The target was oxaloacetate tautomerase from Sedentaria.

Target sequence: MAANLRDFHKFGRKIVGVGFNYKSLMKEMGVKASSVPRIYLKAPSSYVTQEGKVKIPNWSPQSIWYEVELGVIIGENLKKASPERALEGIGGYCTALDFTCKDTLLAAREQGLSWAMSKSFDTACAVGDFIPKENFPDPTDVNLWLTLNGISKQKGHSSDMTWSAPQLVSIISQYLTLEPGDLILSGTPSGMGIISPGDEIRAGIEGVDEVRFQVE

Starting nanobody sequence: QVQLVETGGGLVQAGGSLRLSCAASGNKIRVLPMGWYRQAPGKQRELVAAISRDLEPSYADSVQGRFTISRDNAKNAVYLQMNSLTPEDTAVYFCNAIIVDEDDPEFPQEYWGQGTQVTVSS

In silico complex, binder last:
Amino acid sequence: MAANLRDFHKFGRKIVGVGFNYKSLMKEMGVKASSVPRIYLKAPSSYVTQEGKVKIPNWSPQSIWYEVELGVIIGENLKKASPERALEGIGGYCTALDFTCKDTLLAAREQGLSWAMSKSFDTACAVGDFIPKENFPDPTDVNLWLTLNGISKQKGHSSDMTWSAPQLVSIISQYLTLEPGDLILSGTPSGMGIISPGDEIRAGIEGVDEVRFQVE
Amino acid sequence: QVQLVETGGGLVQAGGSLRLSCAASGNKIRVLPMGWYRQAPGKQRELVAAISRDLEPSYADSVQGRFTISRDNAKNAVYLQMNSLTPEDTAVYFCNAIIVDEDDPEFPQEYWGQGTQVTVSS
């Protein structure tokens, strides 16, 4: 059960995301560096796999944004782990899409409220297949890409991250225990934007994996 | 208040050219990607071309080689040079941009122009 990480999206207990982890994105937007990662949660009920479709919620039809991310799937219990222990405890990786409702995010920030609705609506976390770490290249040396209706929107290289996968896992494990099947979304490169009904999203890790989702 | 204003639409004969322009205006804004969408009668709006702040362009297959997108970051302006136009290019063309307030850069928003009509006659 916990040892079969191919089913991480069925049994994983948490999805932890990181905001502004790409240096070029921060420079483009004028966002200042932070000494700590910007952490948020997505509910596991937001998972969708390629057998399903990304569904734009009826309460926010024009404000759903795509973000391609390197997904880090936890393979062992990790609590207060060093970066070295964190690397050892990673089970593998996936291509992930982190969908966000920007309207409710802005409203929540203005009112000091939770980001839960903005990040956790149904199908807000689209994932590809689990790739065991032994079958994955160096996660600090991969290229992420995303096209919307055949047009390139995102490209980024994982060496541009402020916090690498083992660093993020180590830091997050100081605050909460990570468990087999948990997913860490390691950030998105430049080029995020809005999806609409009828869109086709393709995304992947160059030379490794590709996912395809239809939007309704 | 942020506004996108398109100019350059009009009527042109097949094989002709048009140049669309769009400028973003507003106080203390930083304009990220800019682009052009189009919507023909009875069809859904489609992305035509986009260009990043770093001047990396992308094009729809249907316009590749005929249209050229460019931008001027100092003027917050984007341009679409449309060559070898055909009647299938007839549509309302909308300027689009992702823009942040420089005093609050973590919360980008999407903006649209009012649209400009391009009509290509046979």

All structures and binding effects described here were computed rather than measured.

## Variant 1

At first assessment, Y59->E in CDR2 with Q109->M in CDR3 appeared neutral for predicted binding. Position 59 only grazed target I151 with either side chain, while M109 kept the glutamine's marginal contact with target W65 but not that with L106. The starting design remained the reference.

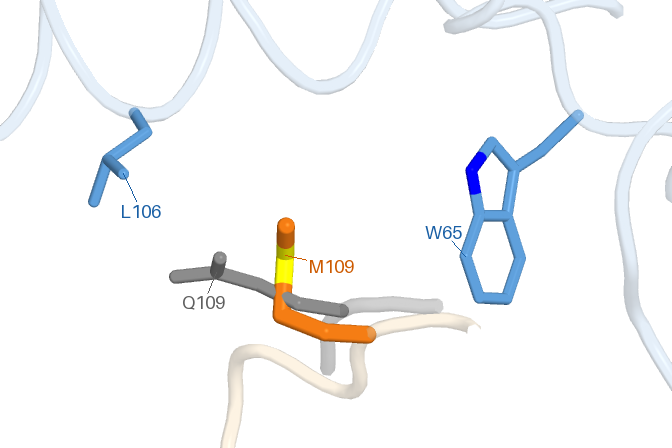
Q109->M beside target W65 and L106, with the old side chain in gray, the new one in orange and target residues in blue. These views use one predicted model apiece and draw its polar contacts as dashes; the discussion ignores those that don't recur across predictions.

## Variant 2

With S52->N, R53->K, S58->G and Y59->E made together in CDR2, binding was expected to be better. Position 52 had no stable contact before or after, and position 59 stayed peripheral. K53 loosened the packing against target E28, and G58 gave up a hydrogen bond to the backbone of target S152. Elsewhere, binder V100 replaced L32 against target M29, and binder W112 gained packing against target I194. The benefit may thus have come from a resettled interface, although no single substitution could be credited. This variant became the reference.

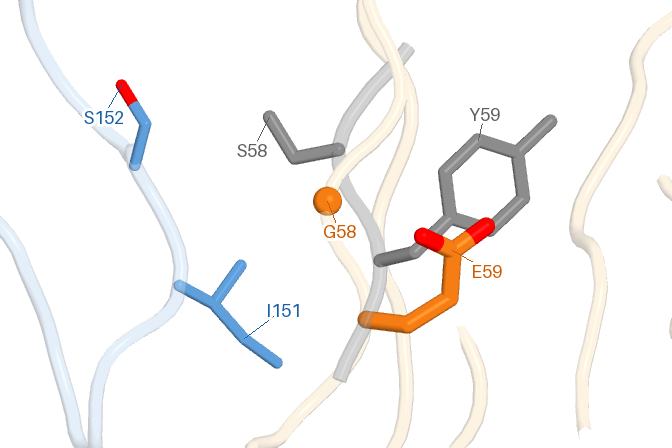
S58->G and Y59->E near target I151 and S152.

## Variant 3

P33->D in CDR1, compared with the reference, was predicted to enhance affinity. The proline had made no lasting contact, whereas the aspartate formed a salt bridge with target K153. Pairing a carboxylate with this lysine probably accounted for the gain, and D33 was carried forward in the new reference.

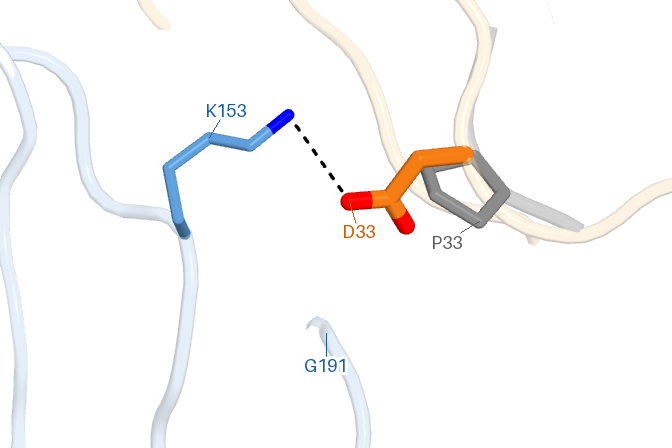
P33->D with target K153 and G191.

## Variant 4

Set against the reference, the CDR3 variant V100->Y was modelled to bind far more weakly. Like the valine, the tyrosine rested against target M29, and it added hydrogen bonds to the backbone of E28 and M29. However, binder R30 lost its hydrogen bond to the target K27 backbone and its packing against M29, and binder E106 left target V31. The large ring may have gained its contacts by displacing its neighbours, and it was not retained.

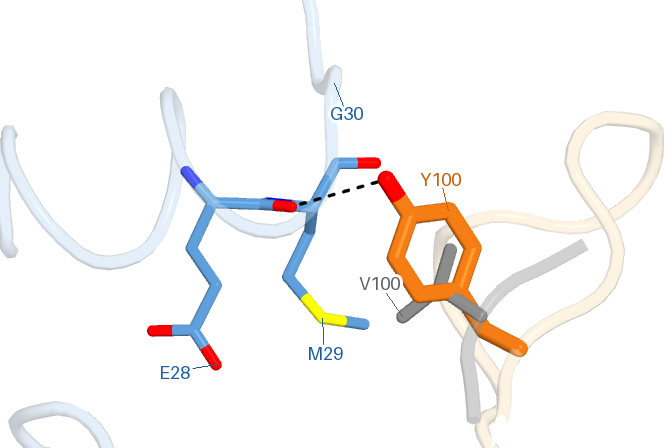
V100->Y beside target E28, M29 and G30.

## Variant 5

In predicted binding, the variant combining I98->Y and P105->H in CDR3 was severely impaired. Y98 preserved the packing against target W65, reached G193 and hydrogen-bonded to the I194 backbone, but H105 lost the proline's contact with target G30. The salt bridge to target R109 passed from binder D104 to E106, and binder R30 again let go of target K27 and M29. These disturbances presumably outweighed the additions, and the reference stood.

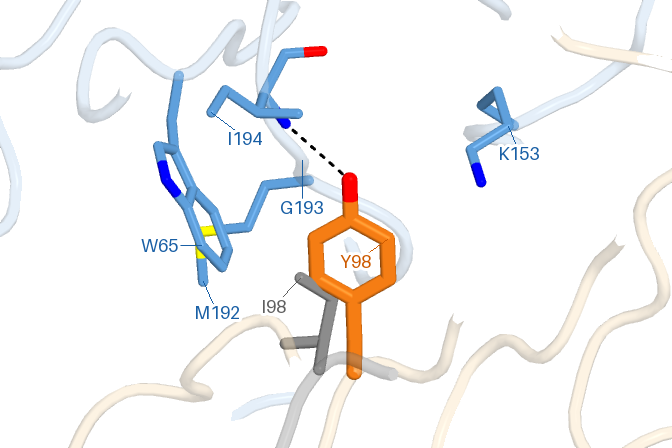
I98->Y among target W65, K153, M192, G193 and I194.

## Variant 6

Computed binding after V100->T and F107->H, both in CDR3, was weaker. The more polar threonine only brushed target M29, against which the valine had packed. The histidine kept the phenylalanine's contacts with L106 and R109 on a target helix and hydrogen-bonded to R109, but lost L105. Binder P105 and Q109 gained packing, while R30 lost its bond to target K27. The two effects could not be separated, and neither substitution was kept.

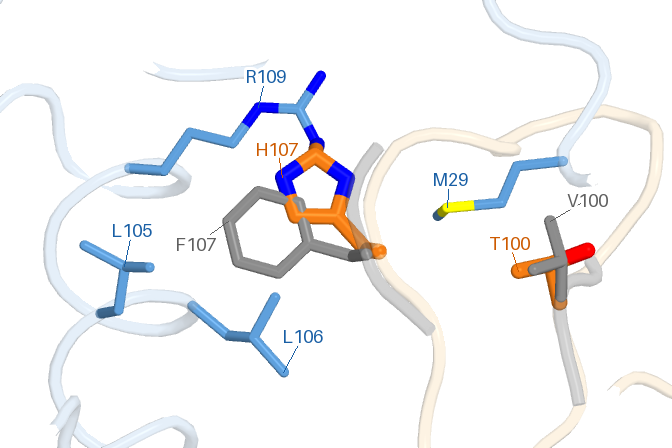
F107->H and V100->T with target M29, L105, L106 and R109.

## Variant 7

G58->E in CDR2 with I98->W in CDR3 appeared to hurt predicted binding greatly. In the reference, G58 lay at the edge of target I151 and I98 sat against target W65. The variant could not be placed reliably, so its contacts were unknown. Crowding by the larger side chains was one possible cause, and both were discarded.

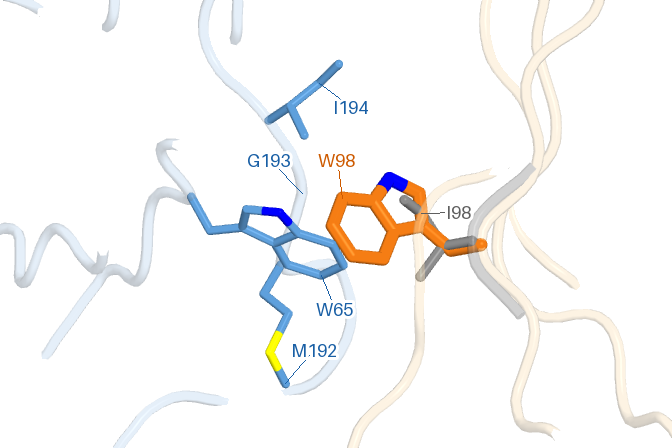
I98->W, laid onto the reference pose, with target W65, M192, G193 and I194.

## Variant 8

With V100->D and P108->T introduced into CDR3, binding was expected to be much poorer. Both original residues had packed against target M29, and P108 also against W65. No dependable binding mode emerged, but a charge beside the methionine and the loss of proline's rigidity were plausible liabilities. The reference was unchanged.

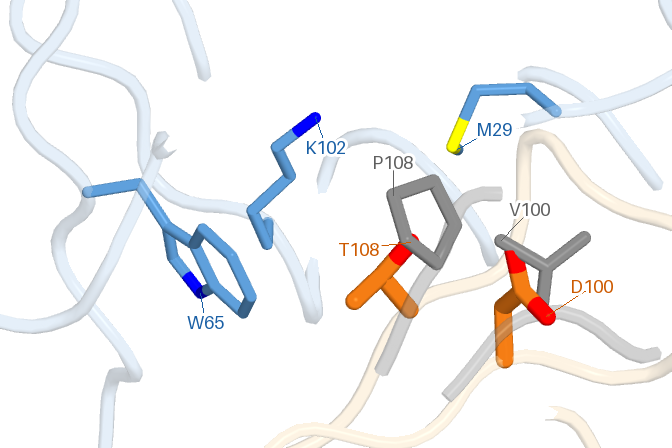
P108->T and V100->D near target M29, W65 and K102.

## Variant 9

The combination of R30->Y, A50->P, F107->L and E110->D, spanning all three CDRs, was predicted to reduce affinity sharply. In the reference, R30 had held target K27 and M29, A50 had skirted I151 and K153, and F107 had covered L105, L106 and R109. Binder E110 had hydrogen-bonded to target W65 and packed against it and I194. The new complex was too uncertain to assign a cause, and the variant was set aside.

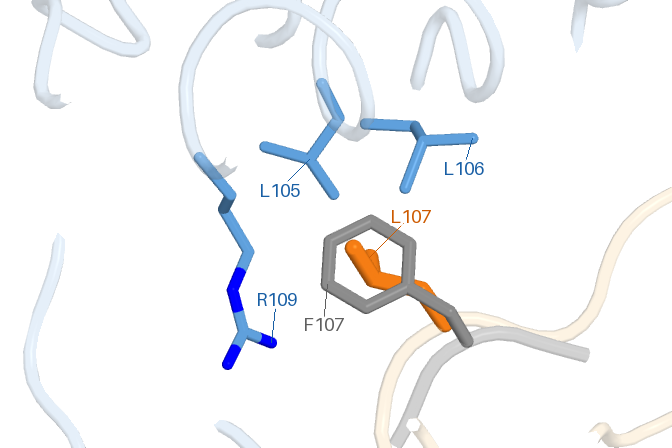
F107->L beside target L105, L106 and R109.

## Variant 10

The CDR3 variant Q109->I and the reference were modelled to bind about equally. The glutamine had lightly touched target W65 and L106, and the isoleucine only grazed W65. Hydrophobicity without new packing apparently offered little, so Q109 stayed.

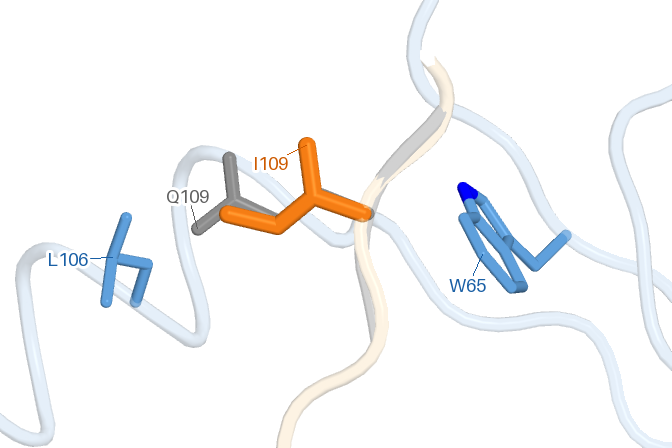
Q109->I near target W65 and L106.

## Variant 11

In terms of predicted binding, the variant with F107->L and E110->Y in CDR3 was impaired. The leucine held target L106 and R109 but not L105. The tyrosine still packed against target W65 and I194 but lacked the glutamate's hydrogen bond to W65. In addition, binder W112 left target I194, binder R30 lost its bond to K27, and binder D33 approached the like-charged target E28. Any of these changes could have contributed, and the reference was retained.

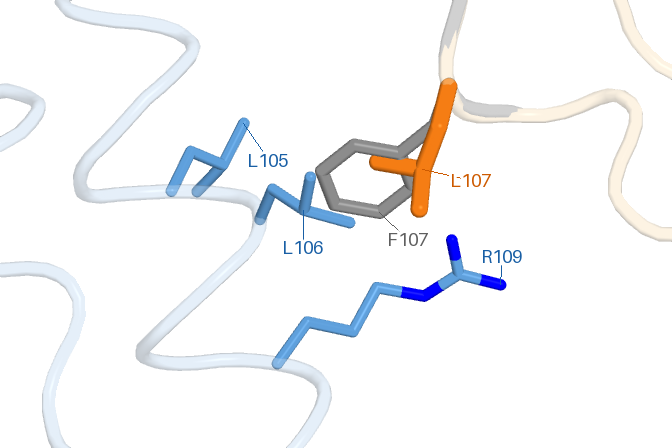
F107->L against target L105, L106 and R109.

## Variant 12

Computed binding after F107->N alone was about the same. The asparagine gave up packing against target L105 and R109, but kept L106 and hydrogen-bonded to R109, while binder framework Y37 gained contact with target I194. An aromatic ring therefore seemed dispensable at this CDR3 position, and losing L105 was unlikely by itself to explain variants 6 and 11. The reference kept F107.

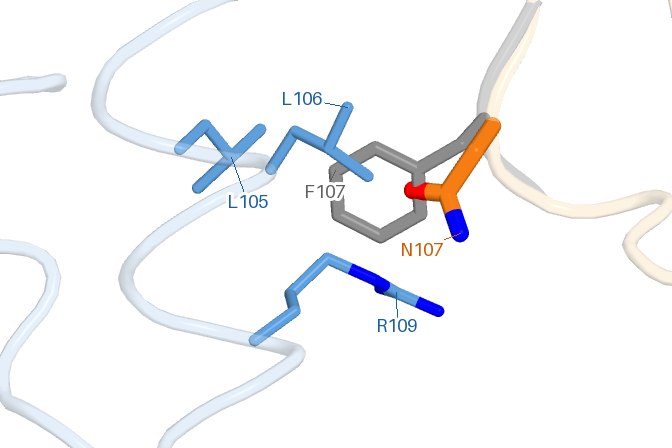
F107->N with target L105, L106 and R109.

## Variant 13

Taken together, D33->T, E59->Y, E102->A and P108->A, spread over the three CDRs, seemed to hurt predicted binding. T33 lost the salt bridge with target K153. A108 kept target W65 and gained a backbone hydrogen bond to target K102, but lost M29, and binder R30 lost its bond to K27. Binder position 59 remained marginal and position 102 had no stable contact, which made positions 33 and 108 the likelier causes. None of the four was adopted.

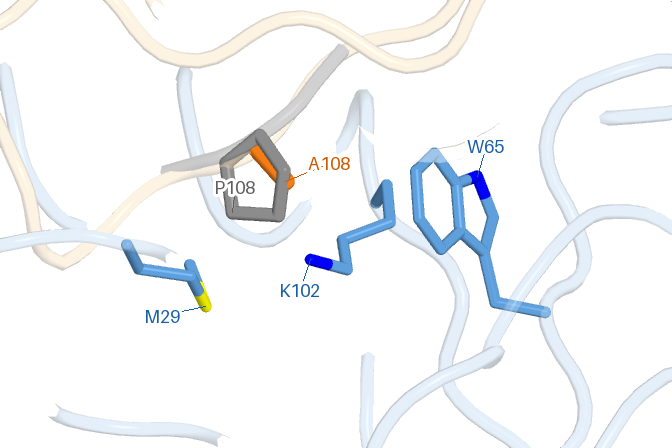
P108->A near target M29, W65 and K102.

## Variant 14

With L32->F and D33->Y in CDR1, G58->S in CDR2 and I98->M in CDR3, binding was expected to be far poorer. The substitutions removed the charge paired with target K153 and altered the residues packed against target E28 and W65, whereas G58 had made little contact. Without a trustworthy model of the complex, their contributions remained unresolved, and the reference stood.

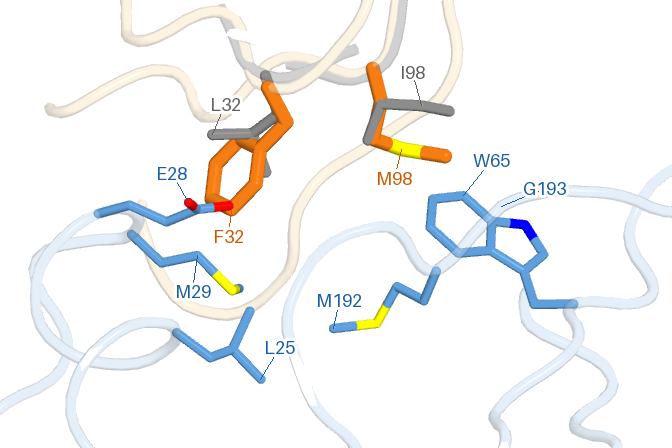
I98->M and L32->F, laid onto the reference pose, with target L25, E28, M29, W65, M192 and G193.

## Variant 15

Relative to the reference, D33->M, A50->V, D104->N and P105->I, again across all three CDRs, were predicted to reduce affinity greatly. The aspartates had formed salt bridges with target K153 and R109, P105 had rested on target G30, and A50 had been peripheral. Removing both charges may have been costly, but no reliable pose was available to support this. The variant was rejected.

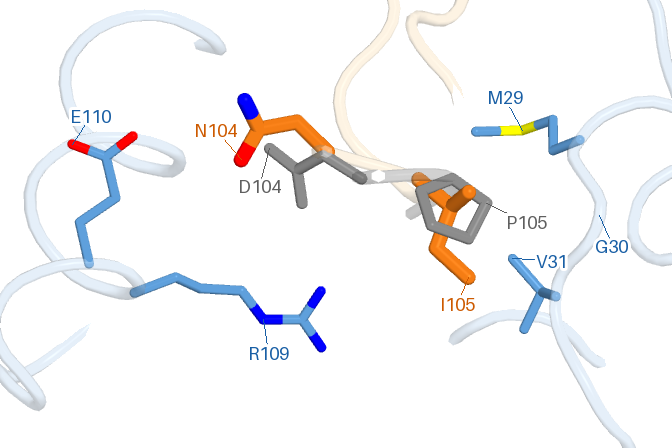
P105->I and D104->N with the target's M29, G30, V31, R109 and E110.

## Variant 16

Against the reference, the variant with E59->Q in CDR2 and Q109->M in CDR3 was modelled to bind more tightly. Position 59 stayed marginal, now near target G150 as well as I151. M109 exchanged glancing contacts with target W65 and L106 for packing against target K102 and D103. Binder Y37 also packed against target I194, the P108 backbone bonded to target K102, and binder E110 bonded to target S63. Methionine had not packed this way in variant 1, so any benefit from it probably depended on the surrounding sequence. Both substitutions were kept.

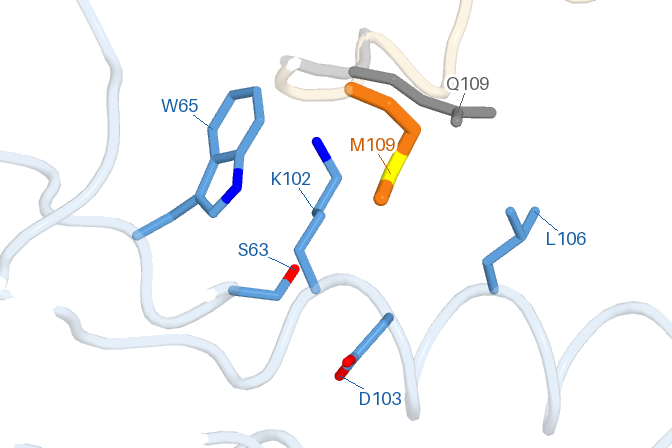
Q109->M among target S63, W65, K102, D103 and L106.

## The final design and the target's preferences

Variant 16 was the best design overall and was predicted to bind far better than the starting nanobody. It carried P33->D, S52->N, R53->K, S58->G, Y59->Q and Q109->M.

Final sequence: QVQLVETGGGLVQAGGSLRLSCAASGNKIRVLDMGWYRQAPGKQRELVAAINKDLEPGQADSVQGRFTISRDNAKNAVYLQMNSLTPEDTAVYFCNAIIVDEDDPEFPMEYWGQGTQVTVSS

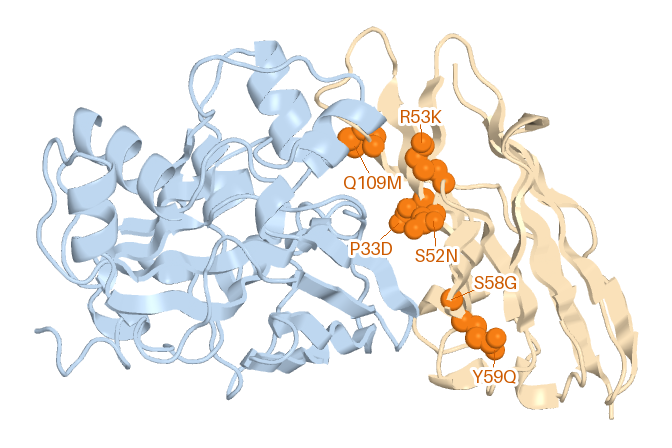
The final complex, with the target in pale blue, the binder in pale orange and side chains that differ from the start as orange spheres.

The predictions favored a binder with a nonpolar CDR3 core flanked by acidic residues. Compact I98, V100 and P108 covered target M29 and W65, P105 met target G30, and framework Y37 and W112 lay against target I194. Binder D33, D104 and E106 paired with target K153, R109 and R38, respectively, although only D33 was tested alone, and binder E110 hydrogen-bonded to target S63 and W65. Position 107 accepted phenylalanine or asparagine, and methionine suited position 109 in the final background.

The models argued against aromatic bulk at positions 98 and 100, polar residues at 100, replacement of the CDR3 prolines and removal of the contacting acids, though most of this evidence came from combined substitutions. They also favored leaving binder R30 undisturbed, since its hydrogen bond to the target K27 backbone was lost in every weaker variant that could be placed reliably.